Designing a nanobody against UPF0102 protein H0V37_12495

The target is UPF0102 protein H0V37_12495, from the Terrabacteria group: MATARPSTDFGRHGEDLARTFLESLGYGFIARNWHCRAGEIDLIMRDGTEIVFVEVKTRHGERAGRAEDAVSRSKSRKLLAAGEWYIMKHPENHDVIWRCDLVAITVSPGRRPDIAHFVNAIVTG

The starting nanobody, numbered sequentially rather than by an antibody scheme, is: QLQLVESGGGLVQAGGSMRLSCAASRNIAGMVVGWHRQAPGKQRELVAKIFEDLTYYADSVKGRFTISRDNTKNTVYLQMNSLKVEDTAVYYCAARRTGSQYKYWGQGTQVTVSS

This is the structural model for those sequences.
């Protein structure tokens, strides 16, 4: 049982928004909160024949900034490694095309959430 | 740049064993390293790959081949047991970062299994 902190509830809401957004684009849901020794994957989705590992970042609009500023090099490396772990643990997918996307959500008081989707935004350098 | 050098290939009788080595010119921790092979007239195929302590094997070699690595020597090994004539091929070591295609390739080492 996860010991949730207040930021976890905020992040879970963001993940739900991201999933709903991606499903509206035709993506299929595979899993959420997938974890391994290398790290965690917020969402695992399918875009046609590709597997998509999704990092979800949710922030308040008062801090105003580009959504891409939410993913450090260290976190990018962890997500890519976790993706490789997922593929290795599911060997039927050993040659599947996969990628890592960023979904950035900005929540502002009195406004609908702003959702930005950055396809293949998390890559090795 | 990363350079990969295979060694250990040669001629072996069917049923025999052979160990291939892939020496990297620098640290390969955090990379996916795979052994691929290409038999005459065939497409190159992945034989085995290793990432951290996870391994993958093609069905044709499961139970006979073992991939391993020694990070202190930046070296990845392919132990091949119970060799068959069908295993005859040029074996290539390749490395990639997670989420990328294989970018770094060795020159290959010939393995010939005679009946």
């Amino acid at each position: 049982m996860a010991t949730a902190r207040p930021s976890t509830d905020f992040g879970r809401h963001g993940e739900d928004l991201a999933r709903t957004f991606l499903e509206s684009l035709g993506y299929g849901f595979i899993a959420r909160n997938w974890h391994c020794r290398a790290g965690e994957i917020d969402l695992i989705m399918r875009d046609g024949t590709e597997i998509v590992f999704v990092e979800v970042k949710t922030r308040h609009g008062e801090r105003a900034g580009r959504a891409e500023d939410a993913v450090s090099r260290s976190k990018s490396r962890k997500l890519l490694a976790a993706g490789e772990w997922y593929i290795m643990k599911h060997p039927e997918n050993h040659d599947v095309i996969w990628r890592c996307d960023l979904v950035a959500i900005t929540v502002s008081p009195g406004r609908r959430p702003d959702i930005a989707h950055f396809v293949n935004a998390i890559v090795t350098g | 740049q990363l350079q990969l050098v295979e060694s250990g290939g040669g001629l072996v009788q069917a049923g025999g064993s052979m160990r291939l080595s892939c020496a990297a010119s620098r640290n390969i921790a955090g990379m996916v390293v795979g052994w691929h092979r290409q038999a005459p007239g065939k497409q190159r195929e992945l034989v085995a790959k290793i990432f951290e302590d996870l391994t993958y094997y093609a069905d044709s070699v499961k139970g006979r081949f073992t991939i391993s690595r020694d990070n202190t020597k930046n070296t990845v090994y392919l132990q091949m047991n119970s060799l068959k004539v069908e295993d005859t091929a040029v074996y290539y070591c390749a490395a990639r970062r997670t989420g990328s295609q294989y970018k770094y390739w060795g020159q290959g080492t010939q393995v010939t299994v005679s009946s």

Nothing here is measured in an assay; all structures and effects on binding are a model's predictions.

The first design makes the edits T98N and G99E in the binder's CDR3, and predicted affinity is lower. T98 rests against target helix residues L80, A81 and E84, of which N98 keeps only L80. N98 hydrogen-bonds to target T124, but binder S100 stops doing so, and E99 adds little contact. The starting sequence remains the working design.

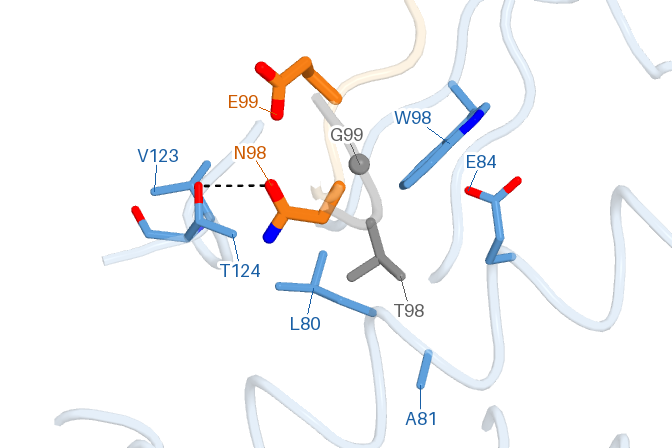
T98N and G99E near target L80, A81, E84 and T124, with old side chains gray, new ones orange and target residues blue. The close-ups each come from a single predicted structure, whose polar contacts are dashed; a bond that most other predictions lack is treated as absent in the text.

Combining Y56Q in CDR2 with R96T in CDR3 weakens the modelled interaction. Q56 still touches target H94 and reaches I87 and M88, but gives up the tyrosine's hydrogen bond to H94 and contact with P91. T96 cannot replace the arginine's salt bridge to target E84, although binder K49 takes up that partner. Either edit could be responsible.

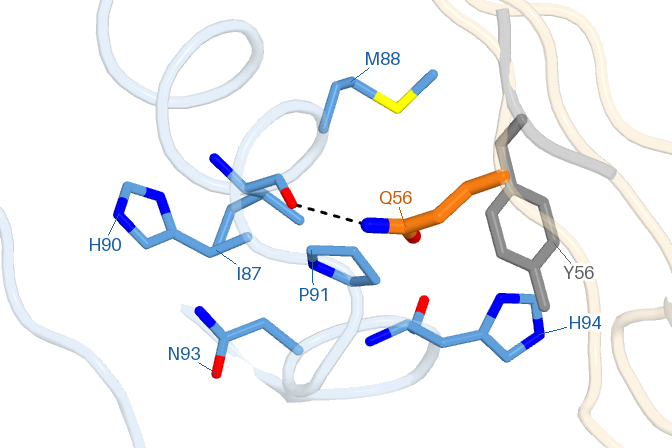
Y56Q beside target I87, M88, P91 and H94.

The CDR2 edit T55W brings a predicted loss. Threonine and tryptophan both only graze target M88, so the larger ring gains no packing. Binder E52 also stops leaning on target W85, which suggests an indirect disturbance of the loop.

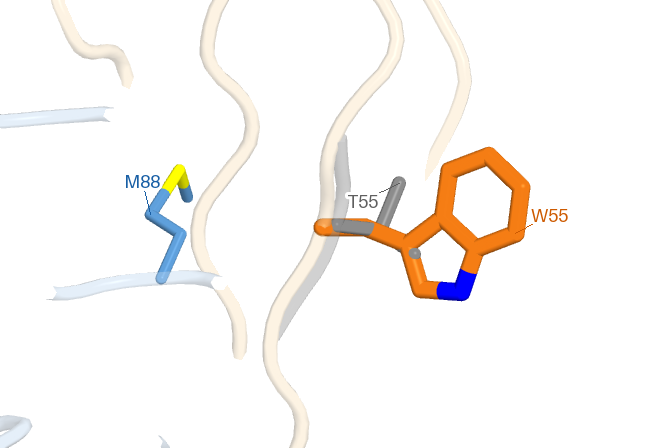
T55W beside target M88.

A design with T55L and T98W is expected to be a much weaker binder. L55 stays at the fringe of the interface. The new tryptophan touches target L80 but loses A81 and E84, and binder S100 loses its hydrogen bond to target T124. The ring may be too bulky to sit where threonine does.

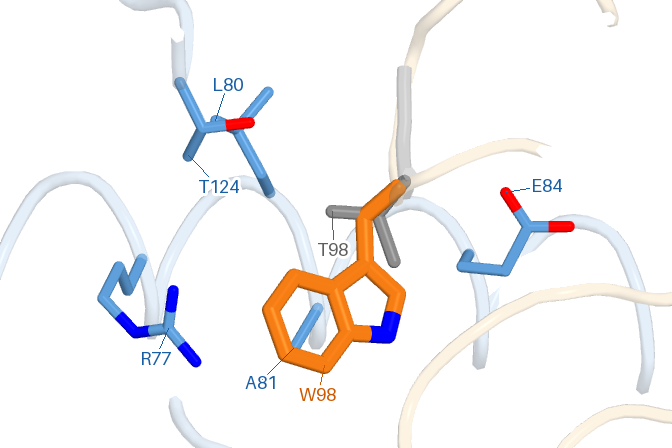
T98W among target R77, L80, A81, E84 and T124.

With K49R in CDR2 and R96G in CDR3, predicted affinity is far lower. R49 keeps the contact with target M88 and forms a salt bridge to E84, which G96 abandons. Meanwhile, binder F51 loses its packing with target W85, and binder E52 its polar links to target R37 and W85. Supplying the charge from another position apparently fails to preserve the fit.

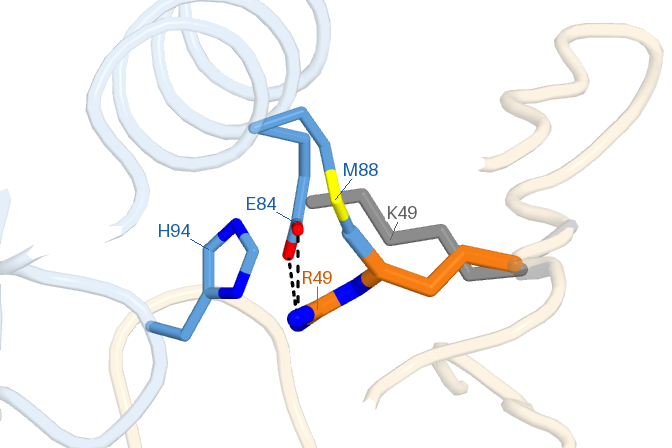
K49R near target E84, M88 and H94, with the old binder superimposed on the new pose.

The CDR3 edit R97K leaves predicted affinity about the same. Both long, positive side chains lie against target T124, so nothing specific to arginine seems needed. The working design keeps R97.

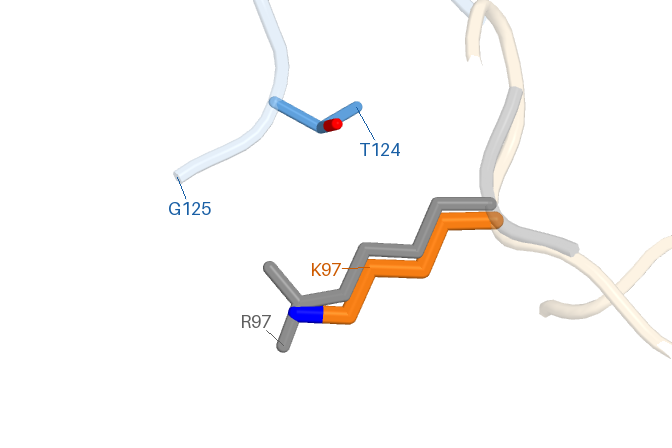
R97K beside target T124 and G125.

The next design carries K49N, and the modelled interaction gets weaker. Lysine's long chain lies against target M88, which the shorter asparagine hardly reaches, a plausible cause of the loss. Elsewhere, binder L46 gains contact with target H94 while binder R97 loses it with target T124.

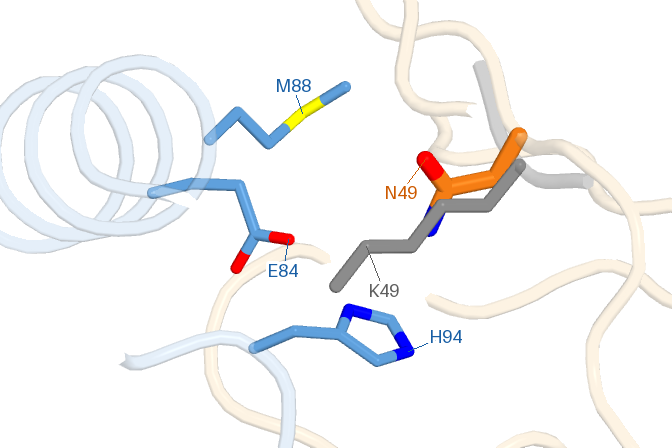
K49N near target E84, M88 and H94.

In CDR2, E52W gives a predicted gain. Glutamate makes a salt bridge to target R37 and a hydrogen bond to W85. Tryptophan gives these up and lies against R37, A38 and W85, while binder L54 gains contact with target K89. A broad aromatic face seems to suit this patch better than a charge. E52W enters the working design.

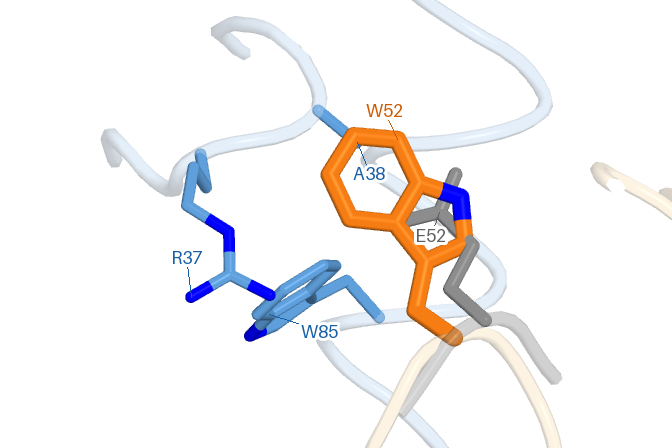
E52W among target R37, A38 and W85.

At the neighboring position, D53E leaves the modelled interaction essentially unchanged. Either acid forms a salt bridge with target R37, and the longer glutamate's added contact with target W85 brings no evident benefit. D53 stays.

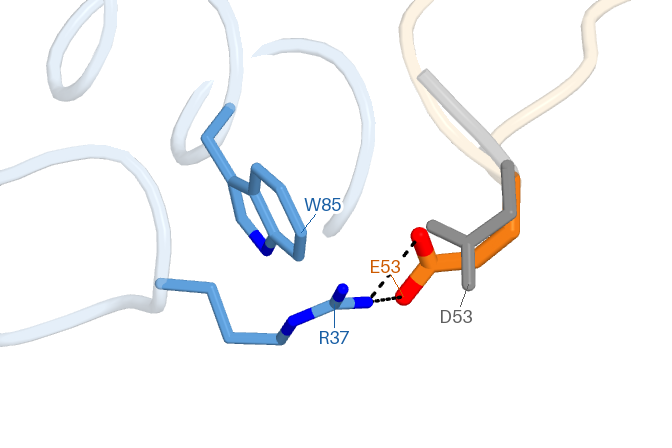
D53E beside target R37 and W85.

A design with G99Y in CDR3 is expected to be a weaker binder. Where glycine makes little contact, tyrosine meets target L80, W98, R99 and V123, and hydrogen-bonds to N120 and, through its backbone, E84. However, binder R97 loses its packing with target T124, and binder T98 and S100 lose their hydrogen bonds to it. Accommodating the ring may cost the loop more than it gains.

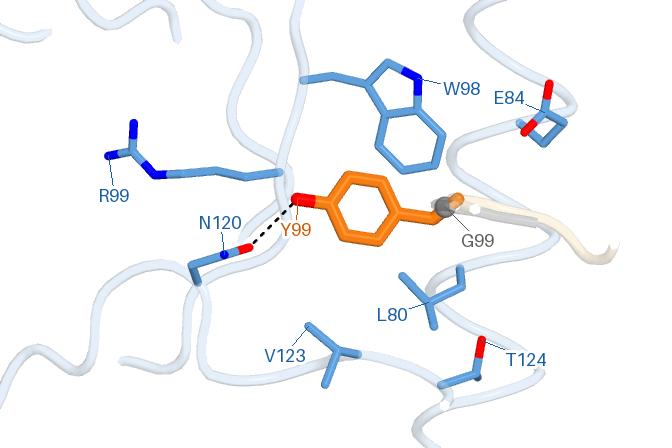
G99Y among target L80, E84, W98, R99, N120, V123 and T124.

Together, the CDR2 edits I50M and T55F lower predicted affinity. Both positions only skim target M88, before and after. Binder K49 gains a hydrogen bond to the backbone of target H94, and binder S100 loses its bond to target T124. These contacts do not clearly explain the result.

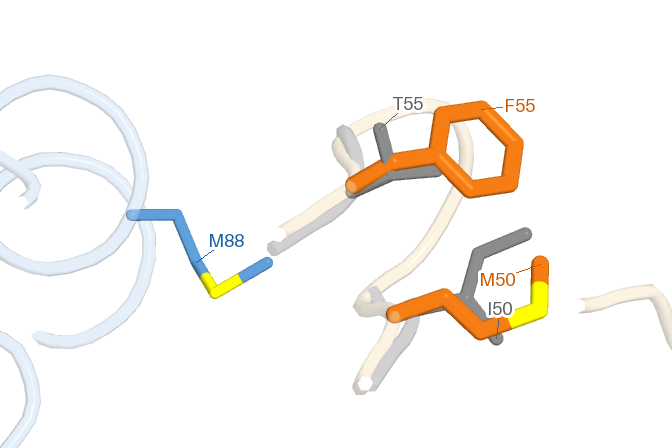
I50M and T55F beside target M88.

With T98P and G99N in CDR3, the modelled interaction gets stronger. P98 preserves threonine's packing against target L80, A81 and E84 and its backbone hydrogen bond to T124. N99 rests on target W98, hydrogen-bonds to that residue's backbone, and uses its own backbone to bond to target E84. Proline may stiffen the loop while asparagine anchors it, though this design cannot separate their effects. Both edits join the working design.

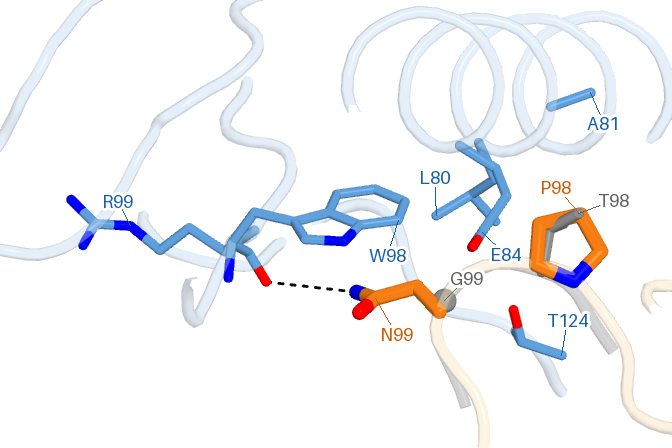
T98P and G99N among target L80, A81, E84, W98 and T124.

The reversion W52E produces a predicted loss. Glutamate touches target W85 but loses the tryptophan's contacts with R37 and A38, and its earlier salt bridge does not return. This supports the value of broad packing here, and W52 stays.

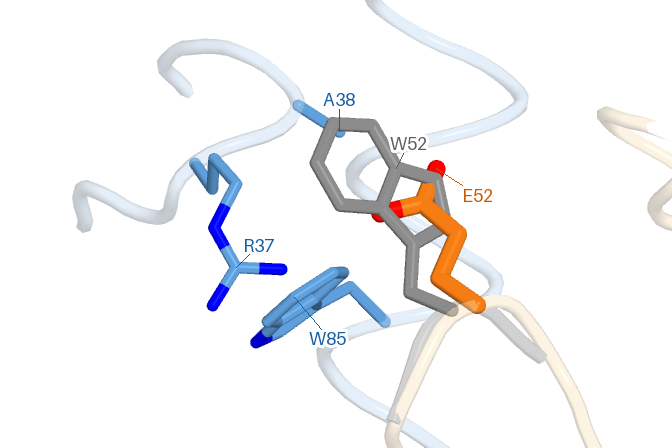
W52E near target R37, A38 and W85.

Pairing R97L with S100G in CDR3 raises predicted affinity. Leucine lies against target T124 as arginine does, while glycine has less contact with it than serine. No new contact accounts for the gain, which might reflect the loop's altered charge or shape. The working design takes both edits.

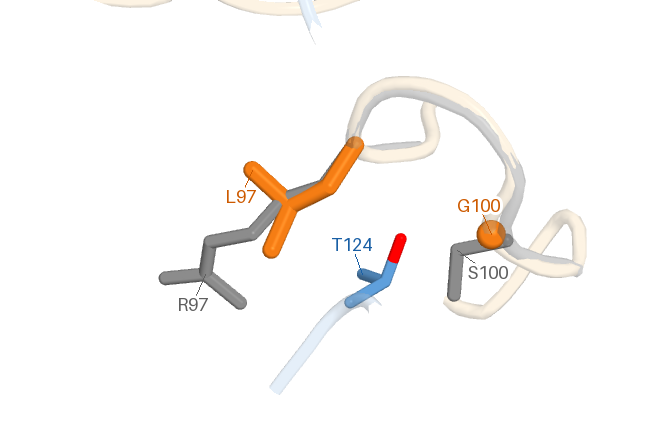
R97L and S100G beside target T124.

F51I in CDR2 and N99R in CDR3 together bring a large predicted loss. F51 spans target helix residues A81, E84, W85 and M88, whereas isoleucine reaches only M88, and binder W52 also loses target R37. The new arginine keeps the backbone links and adds contacts with target L80, R99 and N120, but lacks asparagine's hydrogen bond to the side chain of target W98. Both edits may contribute.

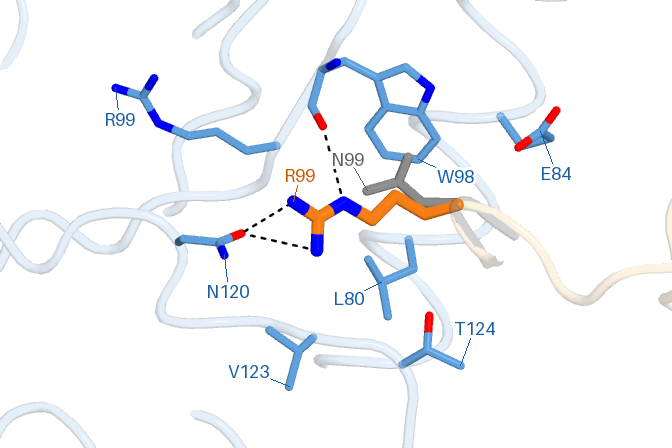
N99R among target L80, E84, W98, R99 and N120.

With N99I alone, the modelled interaction gets much weaker. Isoleucine fits against target L80, G83, E84 and W98 and keeps the backbone bond to E84, but its side chain cannot hydrogen-bond to W98. Asparagine's polar bonds appear to matter more than extra hydrophobic contact.

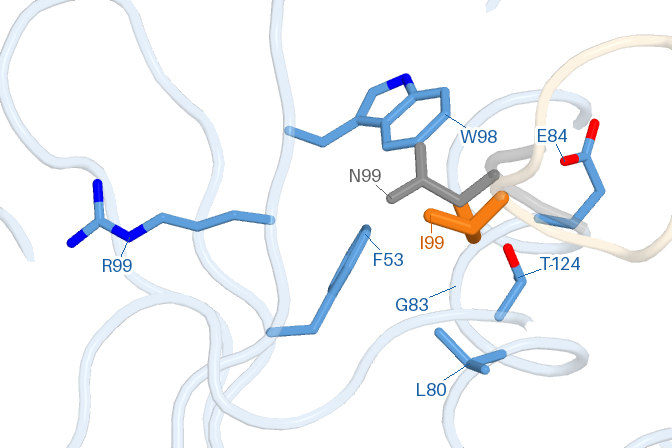
N99I among target L80, G83, E84 and W98.

The edit P98N is expected to make a far weaker binder. Asparagine loses proline's close fit against target L80, A81 and E84, along with the backbone hydrogen bond to T124. Binder N99 also loses its backbone bond to target E84, suggesting that proline helps position its neighbor.

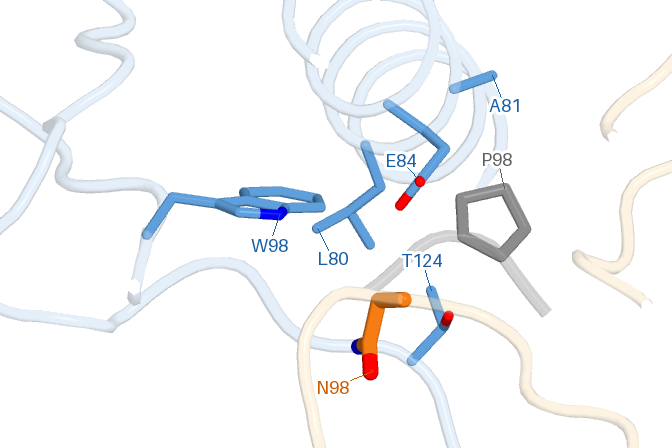
P98N near target L80, A81, E84, W98 and T124.

When the reversions W52E and P98T are combined, predicted affinity is much lower. E52 offers only a hydrogen bond to target W85. T98 touches target L80 and W98 but misses A81, E84 and T124, and binder N99 again loses its bond to E84. W52E alone costs less in an earlier working design, so P98T probably adds to the loss.

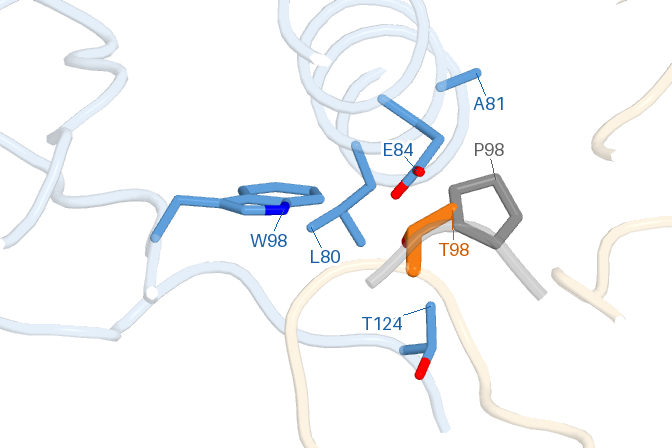
P98T near target L80, A81, E84, W98 and T124.

A design with V32E in CDR1 and R96L in CDR3 shows a large predicted loss. The model cannot place this binder reliably, so its contacts are unknown. In the working design, V32 touches target E84 and R96 forms a salt bridge with it. Adding an acid there while removing the positive partner plausibly creates repulsion.

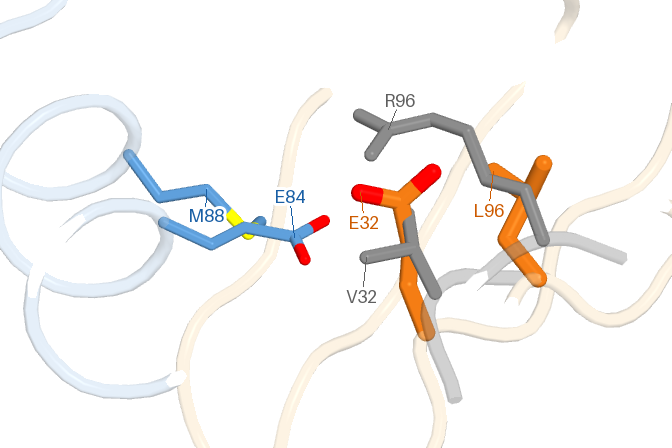
V32E and R96L with target E84 and M88.

The best design overall carries E52W, R97L, T98P, G99N and S100G. Its interface is modelled with confidence, and it is expected to be a much stronger binder than the starting nanobody.

Its sequence is: QLQLVESGGGLVQAGGSMRLSCAASRNIAGMVVGWHRQAPGKQRELVAKIFWDLTYYADSVKGRFTISRDNTKNTVYLQMNSLKVEDTAVYYCAARLPNGQYKYWGQGTQVTVSS

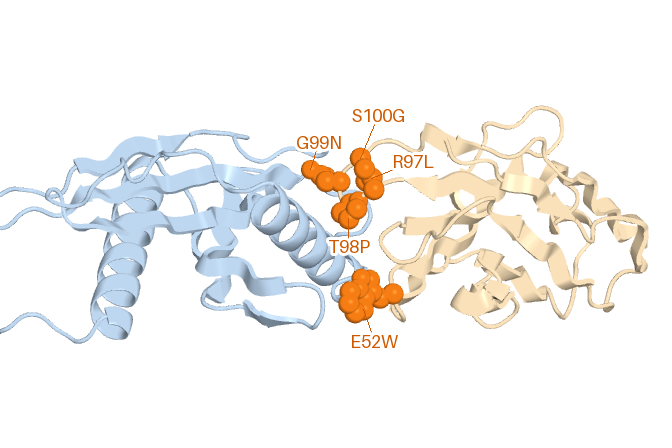
The whole final complex, with the target pale blue, the binder pale orange and side chains that differ from the start as orange spheres.

The predictions favor a binder that covers the target's helical surface from L80 to M88 and holds the residues flanking it. In CDR2, that means aromatic F51 on the helix, tryptophan at 52 against target R37, A38 and W85, and either acid at 53 for R37. The binder's long K49 and hydrophobic L54 cover target M88, while Y56 meets target H94.

In CDR3, the predictions favor proline at 98 against the helix and asparagine at 99, a compact polar side chain that hydrogen-bonds to target W98. L97 and G100 are favored as a pair. Positive R96 and nonpolar V32 are worth keeping beside target E84, although neither is edited alone.

The changes to avoid, on these predictions, are asparagine at binder position 49 or 98, tyrosine or isoleucine at 99, bulky hydrophobic residues at 55, and edits that remove the ring at 51 or the charge at 96. Added contact is a poor guide when it comes at the expense of CDR3's hydrogen bonds to target E84, W98 and T124.